Side-chain swaps in a nanobody against a Saccharothrix carrier domain-containing protein

The target was a carrier domain-containing protein from Saccharothrix, possibly just one domain of it: MSSAKAVVGSILTGEFRIRPEDMKPGATLADLNIDSLTVVELIEAVGQELGVRISEHEVTQWHTIPDLVATVEAKLAQRSAEPGR

The starting binder was a nanobody (VHH): QVQLVESGGGLVQAGGSLRLSCAASGYTFSINIMGWFRQAPGKEREGVAAMYLSSGRTLYADSVKGRFTISRDKGKNTVYLQMDSLKPEDTATYYCAASERRYPISQADHWGQGTQVTVSS

Folding the sequences together gives this model.
């Protein structure tokens, strides 16, 4: 669970070049200039790193970073419960 | 270096269609993604569509899904944007972008000069 927050943060600041000082509590992804196209890129990058699939119906540019982290955490919990993974 | 040349912009009535082209030339072997962006006056540039060239994976902004289609010529670094069911809010300067990096296409290294699309009501 804590690894999801760390991975999301690392991807945002690394590959997506979001400045840490701009990642304020309550800021949406749109507030960080992450538009609907970039959200798709972001969830693919996070999903590949963590081995989960995140649908573009689950995360939008109007979500916050904590919302994204919560979605990722839910996917990781589901992955652990699925047989054959 | 990489050069991008857009074409196909113009004036069209709402409900109409346009097809944009972007030809890439130069050191194109390292390009991973090509895509389309648009910027209307007084607004931030926003992503429209992108394609990963090796896999053919396509991505679309929410506002254009089902209306726009990105495609490419087989074996060439030319991408197209087929724009159908055009609306006045699609009016913008459209830019082609190409990136050697995997993410994000919005910070691509190479950009065209843009082509104007105007959709009249």
């Amino acid at each position: 669970m804590s690894s999801a927050k760390a991975v999301v943060g690392s991807i945002l600041t690394g590959e997506f070049r979001i400045r840490p000082e701009d990642m304020k509590p309550g800021a949406t992804l749109a507030d960080l200039n992450i538009d609907s196209l970039t959200v798709v890129e972001l969830i693919e990058a996070v999903g590949q790193e963590l081995g989960v699939r995140i649908s573009e119906h689950e995360v939008t540019q109007w979500h916050t970073i904590p919302d994204l982290v919560a979605t990722v955490e839910a996917k990781l919990a589901q992955r652990s419960a699925e047989p054959g993974r | 270096q990489v050069q991008l040349v857009e074409s196909g912009g113009g004036l069209v009535q709402a409900g109409g269609s346009l097809r944009l082209s972007c030809a890439a030339s130069g050191y194109t072997f390292s390009i991973n993604i090509m895509g389309w962006f648009r910027q209307a006056p007084g607004k931030e540039r926003e992503g429209v569509a992108a394609m990963y060239l090796s896999s053919g994976r396509t991505l679309y902004a929410d506002s254009v899904k089902g209306r726009f289609t990105i495609s490419r010529d087989k074996g060439k670094n030319t991408v197209y944007l087929q724009m159908d069911s055009l609306k006045p809010e699609d009016t913008a300067t459209y830019y082609c972008a190409a990136s050697e990096r995997r993410y994000p296409i919005s910070q691509a290294d190479h950009w065209g000069q843009g082509t104007q699309v105007t959709v009249s009501s």

The target site centred on a helix bearing S36, L37, T38, V40, E41, E44, A45 and Q48. Around it lay helical residues E15, F16 and E56 and loop residues R17, I18 and D35, giving an acidic surface with hydrophobic patches. Residues are numbered sequentially along each chain, without an antibody numbering scheme. All structures and binding outcomes here came from prediction, and none was measured.

At the start, the binder's framework hydrogen-bonded to target D35 and S36 through G47 and D62, and its K65 formed a salt bridge with target E56. In CDR2, R57 paired with target E44 and L59 rested on target V40. CDR3 reached target residues E15 to R17, E41, A45 and Q48. Each variant was compared with the parent sequence, meaning the best design up to that point.

I33L/Y52F was predicted to be neutral, and the parent sequence was kept. Binder position 33, in CDR1, only grazed target E41 with either isomer. Y52 in CDR2 also brushed E41, whereas phenylalanine, lacking the hydroxyl, made no lasting contact. There was probably little to lose from such marginal interactions.

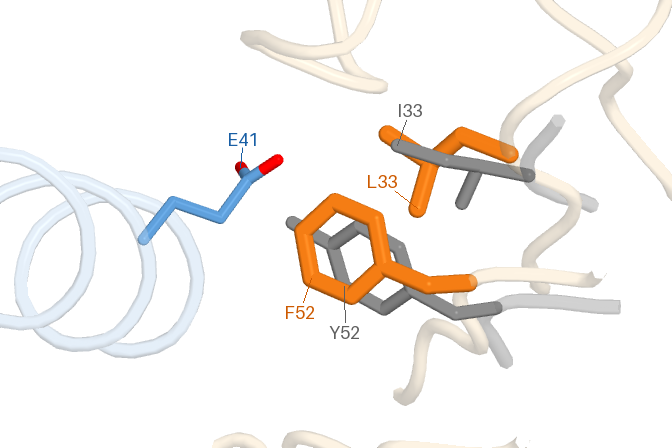
I33L/Y52F beside target E41, with old side chains in gray, new ones in orange and target residues in blue. Each close-up shows one of several predicted models, with close polar atoms joined by dashes; the description keeps to bonds found in a majority of the models.

T28I/R102K/Q107L outperformed in silico and became the parent sequence. Binder position 28 in CDR1 stayed clear of the target. In CDR3, K102 only skimmed target Q48, to which arginine had hydrogen-bonded. Q107 had bonded to the backbone of target F16, and leucine instead packed against F16 and R17. Covering an aromatic residue and an arginine's aliphatic stem plausibly repaid the lost bonds, though no swap was tested alone.

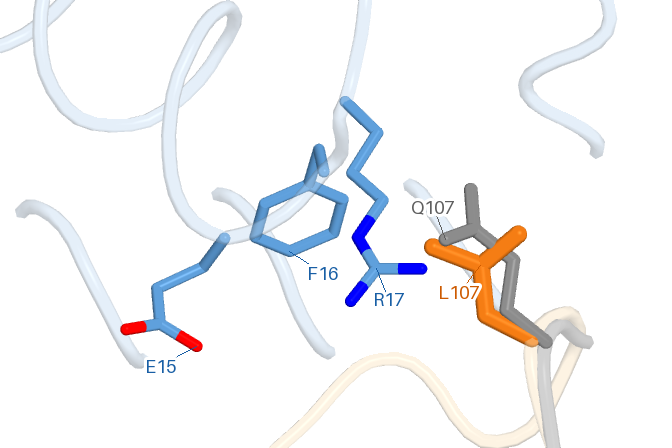
Q107L with target E15, F16 and R17.

Y103S/I105H was predicted to be severely damaging and was discarded. The binder's Y103, in CDR3, had lain across target E15, F16 and A45, while I105 made a backbone hydrogen bond to target E41. The variant could not be placed on the target with confidence. Serine is too small to cover the same surface as tyrosine, but the polar ring introduced at 105 may also have contributed.

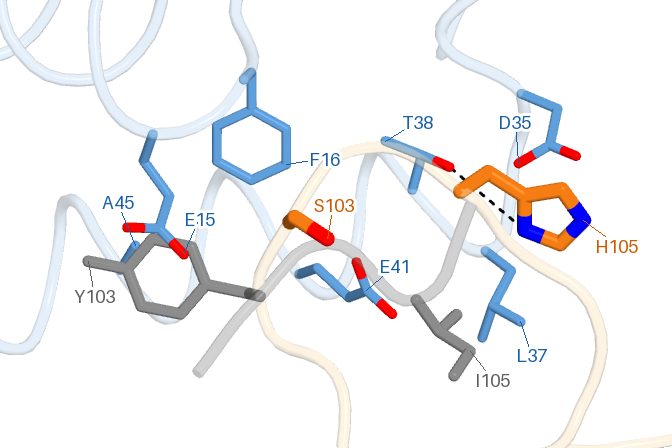
Y103S/I105H among target E15, F16, L37, E41 and A45.

R57L/P104K was predicted to be tolerated, with no gain to carry forward. Binder position 57 exchanged its salt bridge with target E44 for packing on the same residue. Lysine at 104 kept proline's contact with target F16, added packing on T38, and hydrogen-bonded to the F16 backbone and, through its own backbone, to E41. Binder Y52 also gained a bond to E41. These additions may have offset the lost charge pair.

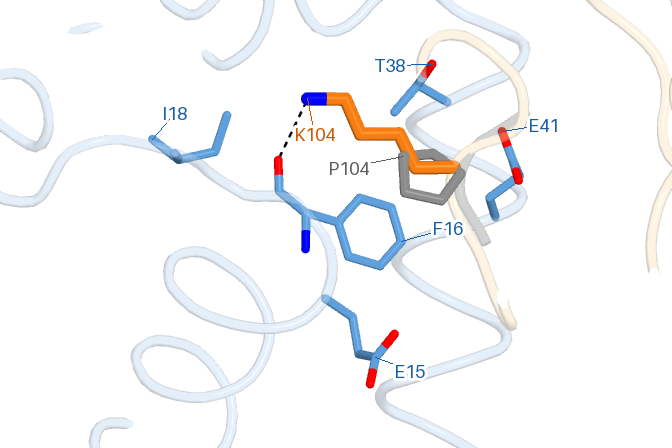
P104K with target E15, F16, I18, T38 and E41.

Y52R/L59I/Y103L was far less likely to bind, by the model, and was dropped. In the parent sequence, binder Y52 sat at the edge of target E41, L59 covered V40 and E41, and Y103 spanned E15, F16 and A45. No reliable arrangement emerged for the variant. This second failure without Y103 suggested that its broad ring mattered, although the CDR2 swaps could not be excluded as causes.

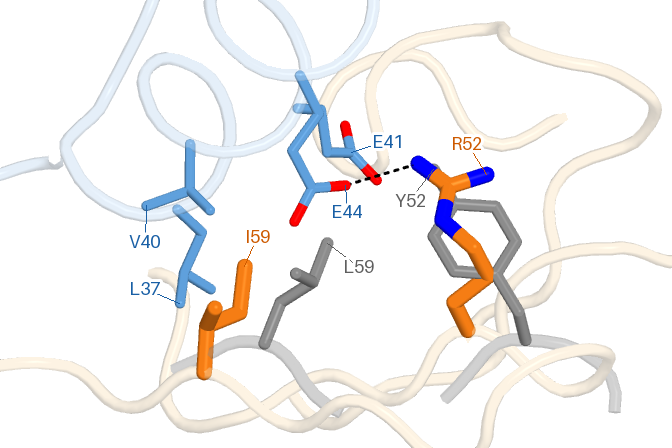
L59I and Y52R near target L37, V40, E41 and E44.

R57F/S106Y was predicted to stabilize the complex, and both swaps entered the parent sequence. Binder F57 gave up the salt bridge and laid its ring against target V40 and E44. In CDR3, S106 had hardly reached target T38, whereas tyrosine packed on it and hydrogen-bonded to the F16 backbone. Binder Y52 now bonded to and packed on target E41, and L59 extended to L37. Larger side chains seem to have filled out the interface on both loops.

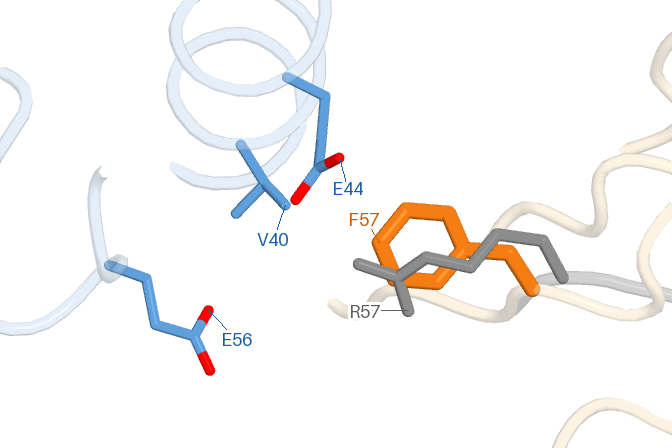
R57F with target V40, E44 and E56.

L59F/I105F underperformed in silico and was not kept. Binder F59 retained leucine's contacts with target L37, V40 and E41 and added E44, while F105 preserved the backbone bond to E41. Binder A50 gained packing on target L37, and Y103 picked up E15 but lost a hydrogen bond it had been making to Q48. The contacts did not clearly explain the decline, though the added bulk may have shifted the fit.

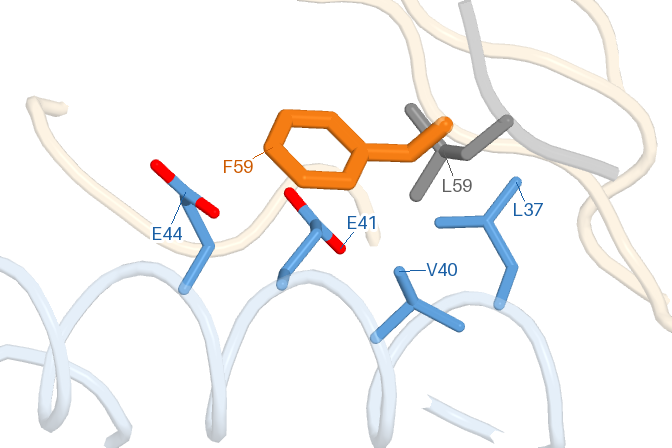
L59F against target L37, V40, E41 and E44.

L59Y/Y106H was predicted to be neutral, so the parent sequence stood. Binder Y59 covered the same target residues as leucine and added a hydrogen bond to E41. H106 bonded to target T38, replacing tyrosine's packing there and its bond to F16. Binder Y103 gained packing on E15 and E41, but Y52 let go of E41, F57 left E44, and D62 approached the like-charged target E56. Gains and losses apparently balanced.

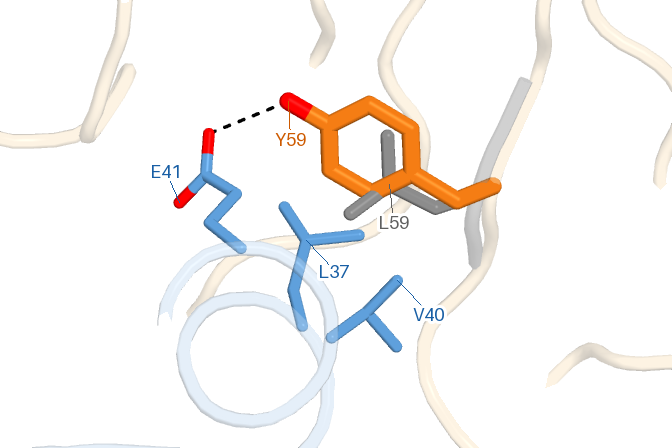
L59Y against target L37, V40 and E41.

Y106S/L107Q, which restored the starting residues at both CDR3 positions, was predicted to be deleterious and was rejected. Binder S106 lost the bond to the target F16 backbone and scarcely met T38. Q107 still packed on target R17, as leucine had. The visible loss was therefore at 106, which suggested that tyrosine's reach was useful, without ruling out a role for 107.

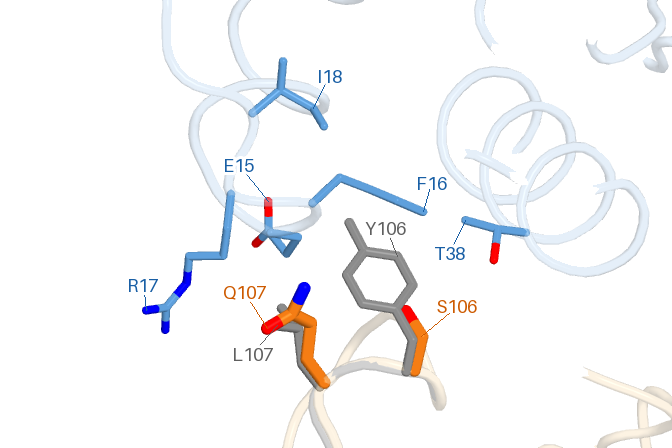
Y106S/L107Q with target E15, F16, R17, I18 and T38.

R101Q/P104H/I105L underperformed by a wide margin in silico and was set aside. The swaps removed binder R101 from beside the like-charged target R17, replaced the proline resting on F16, and altered the residue whose backbone bonded to E41. No trustworthy complex was obtained. Any relief of repulsion may have been outweighed by a change in CDR3 shape, though the earlier lysine variant showed that proline itself could be replaced.

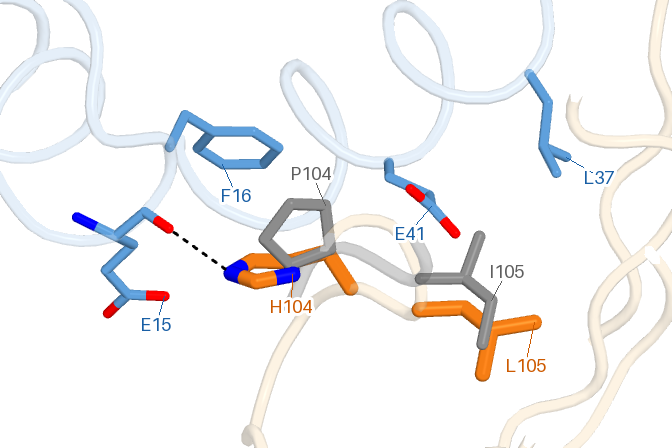
P104H and I105L near target E15, F16, L37 and E41.

I33D/L59T was predicted to destabilize the complex and went no further. Binder D33 lost isoleucine's faint contact with target E41 and brought negative charge near an acidic helix. The shorter T59 held target L37 and V40 but no longer reached E41. Binder Y103 lost its bond to Q48 while gaining packing on E41 and E44, and Y106 packed on F16. Charge repulsion or thinner coverage of the helix could each account for the result.

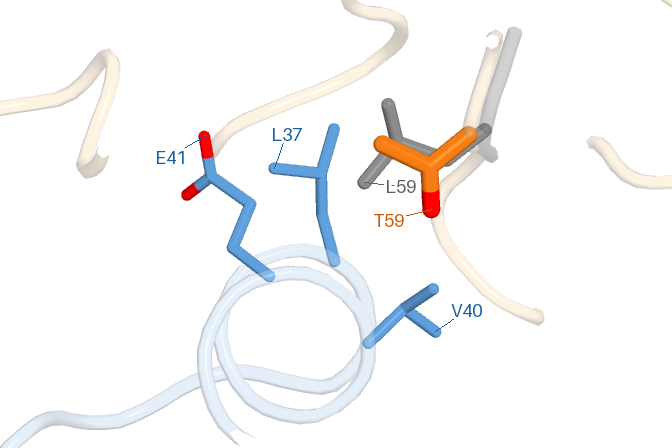
L59T with target L37, V40 and E41.

R101S/I105M was less likely to bind, by the model, and left the parent sequence unchanged. Binder S101 made no stable contact, ending the like-charge approach to target R17. M105 kept the backbone bond to target E41 and packed on it too, and binder K102 and Y103 also gained contacts. However, binder Y52 lost its hold on E41 and L59 came off L37. Local improvements in CDR3 may have come at the expense of CDR2.

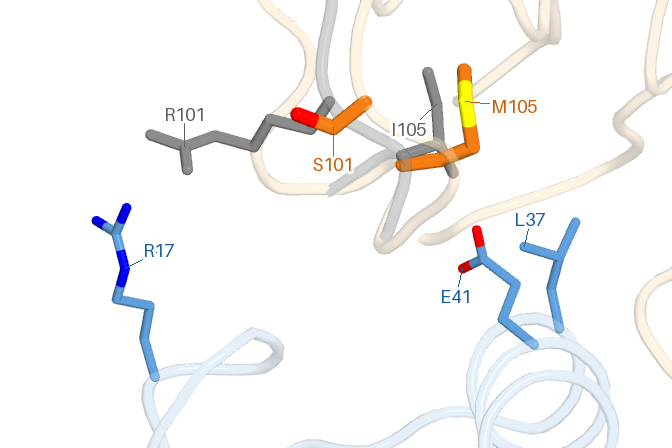
R101S/I105M with target R17, L37 and E41.

F57H/P104Y was predicted to be highly deleterious and was abandoned. Binder F57 had covered target V40 and E44, and P104 had sat against F16. The variant's position on the target was uncertain. With histidine also having failed at 104, a ring might fit there less easily than proline or flexible lysine, but neither ring was tried alone.

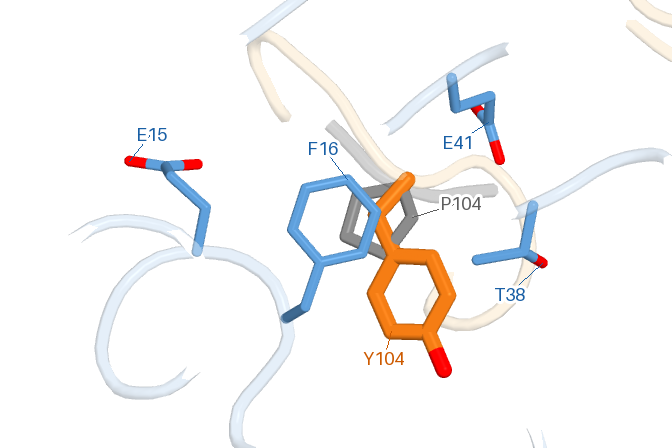
P104Y near target E15, F16, T38 and E41.

L59Q/Y103Q was predicted to destabilize the complex greatly and was not adopted. Binder L59 had packed on target L37, V40 and E41, while Y103 had packed on F16 and A45 and bonded to Q48. No dependable binding mode remained. Glutamine can hydrogen-bond, but it is probably a poor cover for either hydrophobic patch.

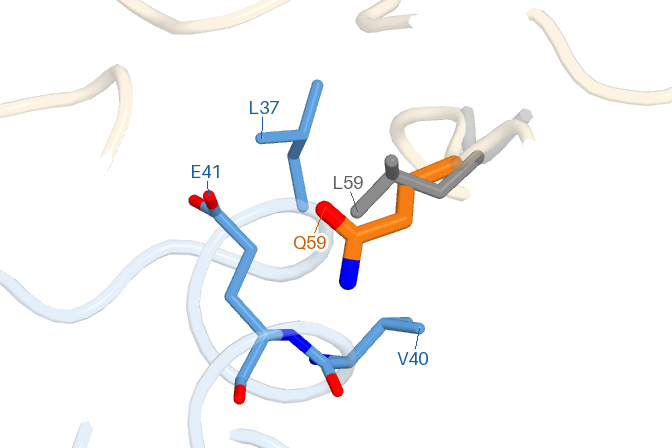
L59Q near target L37, V40 and E41, with the variant laid onto the earlier design's pose.

With L59N/L107N, the nanobody was much less likely to bind, by the model, and the parent sequence was retained. Short polar amides replaced the binder leucines lying on the target's L37, V40 and E41 patch and on R17. Again, no convincing complex formed in the prediction. Loss of nonpolar contact was a likely cause, perhaps chiefly at 59, since the starting design had bound in the model with polar glutamine at 107.

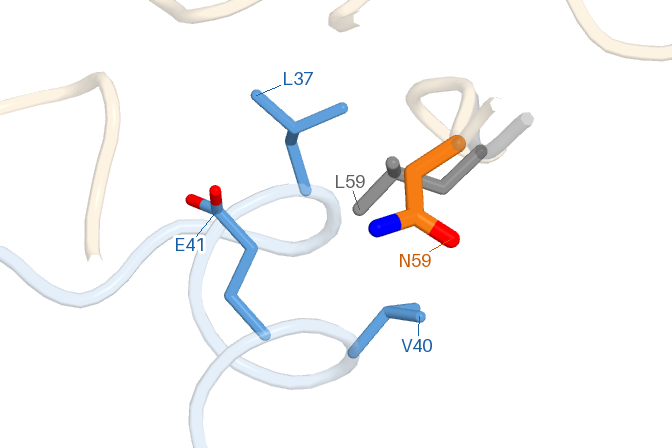
L59N near target L37, V40 and E41.

A50L/F57V was predicted to be damaging and was not carried forward. In the binder's CDR2, leucine at 50 packed on target L37 and E41, where alanine had only skirted L37. Valine at 57 lost the contacts with target V40 and E44. Binder Y52 and L59 gave up E41 and L37 respectively, and D62 neared target E56. L50 may have crowded its neighbours, while V57 seemed too short to reach the helix.

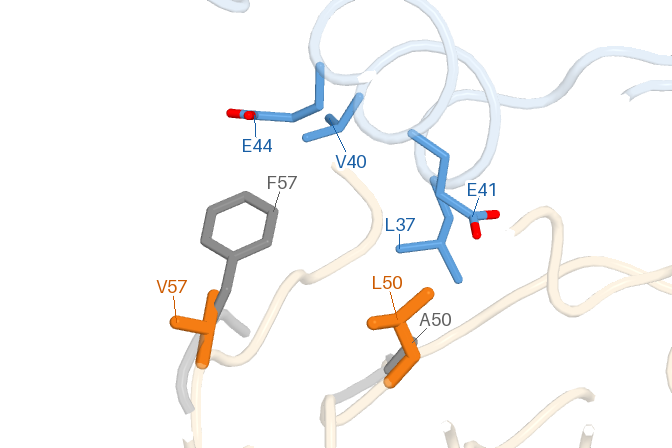
A50L/F57V with target L37, V40, E41 and E44.

Y52R/F57R was predicted to be advantageous and became the parent sequence. Binder R52 traded tyrosine's bond and packing at target E41 for a salt bridge with E44. The restored R57 left V40 but both packed on E44 and formed a salt bridge with it. Binder Y103 gained packing on E41, while L59 lost L37. Concentrating positive charge on this glutamate plausibly suited the acidic helix. The result also suggested that the earlier failure containing Y52R arose from its accompanying swaps or their combination.

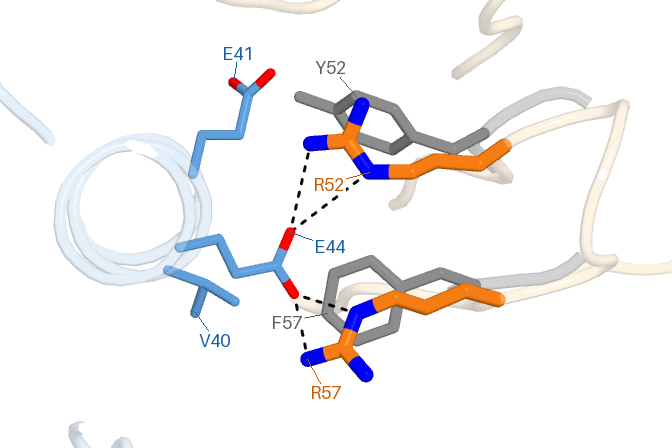
Y52R/F57R with target V40, E41 and E44.

A50V/Y106D was predicted to be strongly deleterious and was discarded. Binder A50 had lain just within reach of target L37, and Y106 had packed on T38 and bonded to the F16 backbone. The variant yielded no confident placement. Aspartate removed the ring and added negative charge against an acidic target, and valine may have been too bulky at 50.

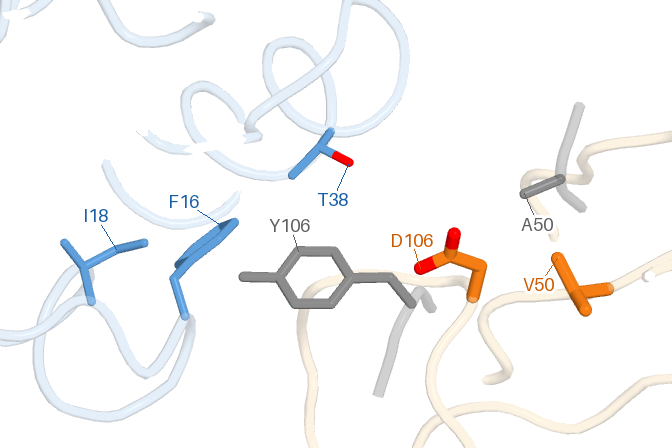
A50V/Y106D, with target F16, I18 and T38 drawn.

The best design overall carried T28I/Y52R/R102K/S106Y/Q107L relative to the start, with position 57 back at arginine. It far outperformed the starting nanobody in silico, and its interface was predicted with confidence.

Its sequence was: QVQLVESGGGLVQAGGSLRLSCAASGYIFSINIMGWFRQAPGKEREGVAAMRLSSGRTLYADSVKGRFTISRDKGKNTVYLQMDSLKPEDTATYYCAASERKYPIYLADHWGQGTQVTVSS

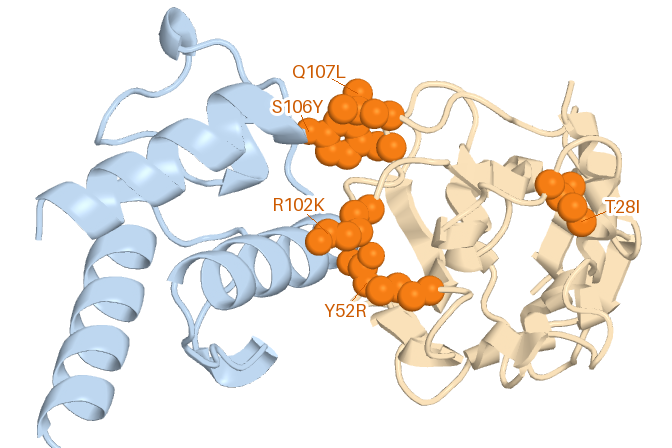
The whole final complex, with the target in pale blue, the binder in pale orange and side chains that differ from the start as orange spheres.

For this target, the predictions favored arginines at binder positions 52 and 57 paired with target E44, and leucine at 59 over V40 and E41, with tyrosine a tolerated alternative in one pairing. In CDR3 they favored Y103 across target E15, F16, E41 and A45, P104 on F16, and I105 with its backbone bonded to E41. Beside these, they preferred Y106, long enough to reach T38 and the F16 backbone, and nonpolar L107 against R17. Binder G47, D62 and K65 held their framework contacts with target D35, S36 and E56 but were never varied.

The predictions disfavored variants that replaced binder Y103, I105 or R101, despite the last sitting near a like charge. They also went against smaller or amide side chains at 59, rings at 104, larger residues at 50, and aspartate at 33 or 106. Because every variant combined swaps, these preferences remain inferences about individual positions.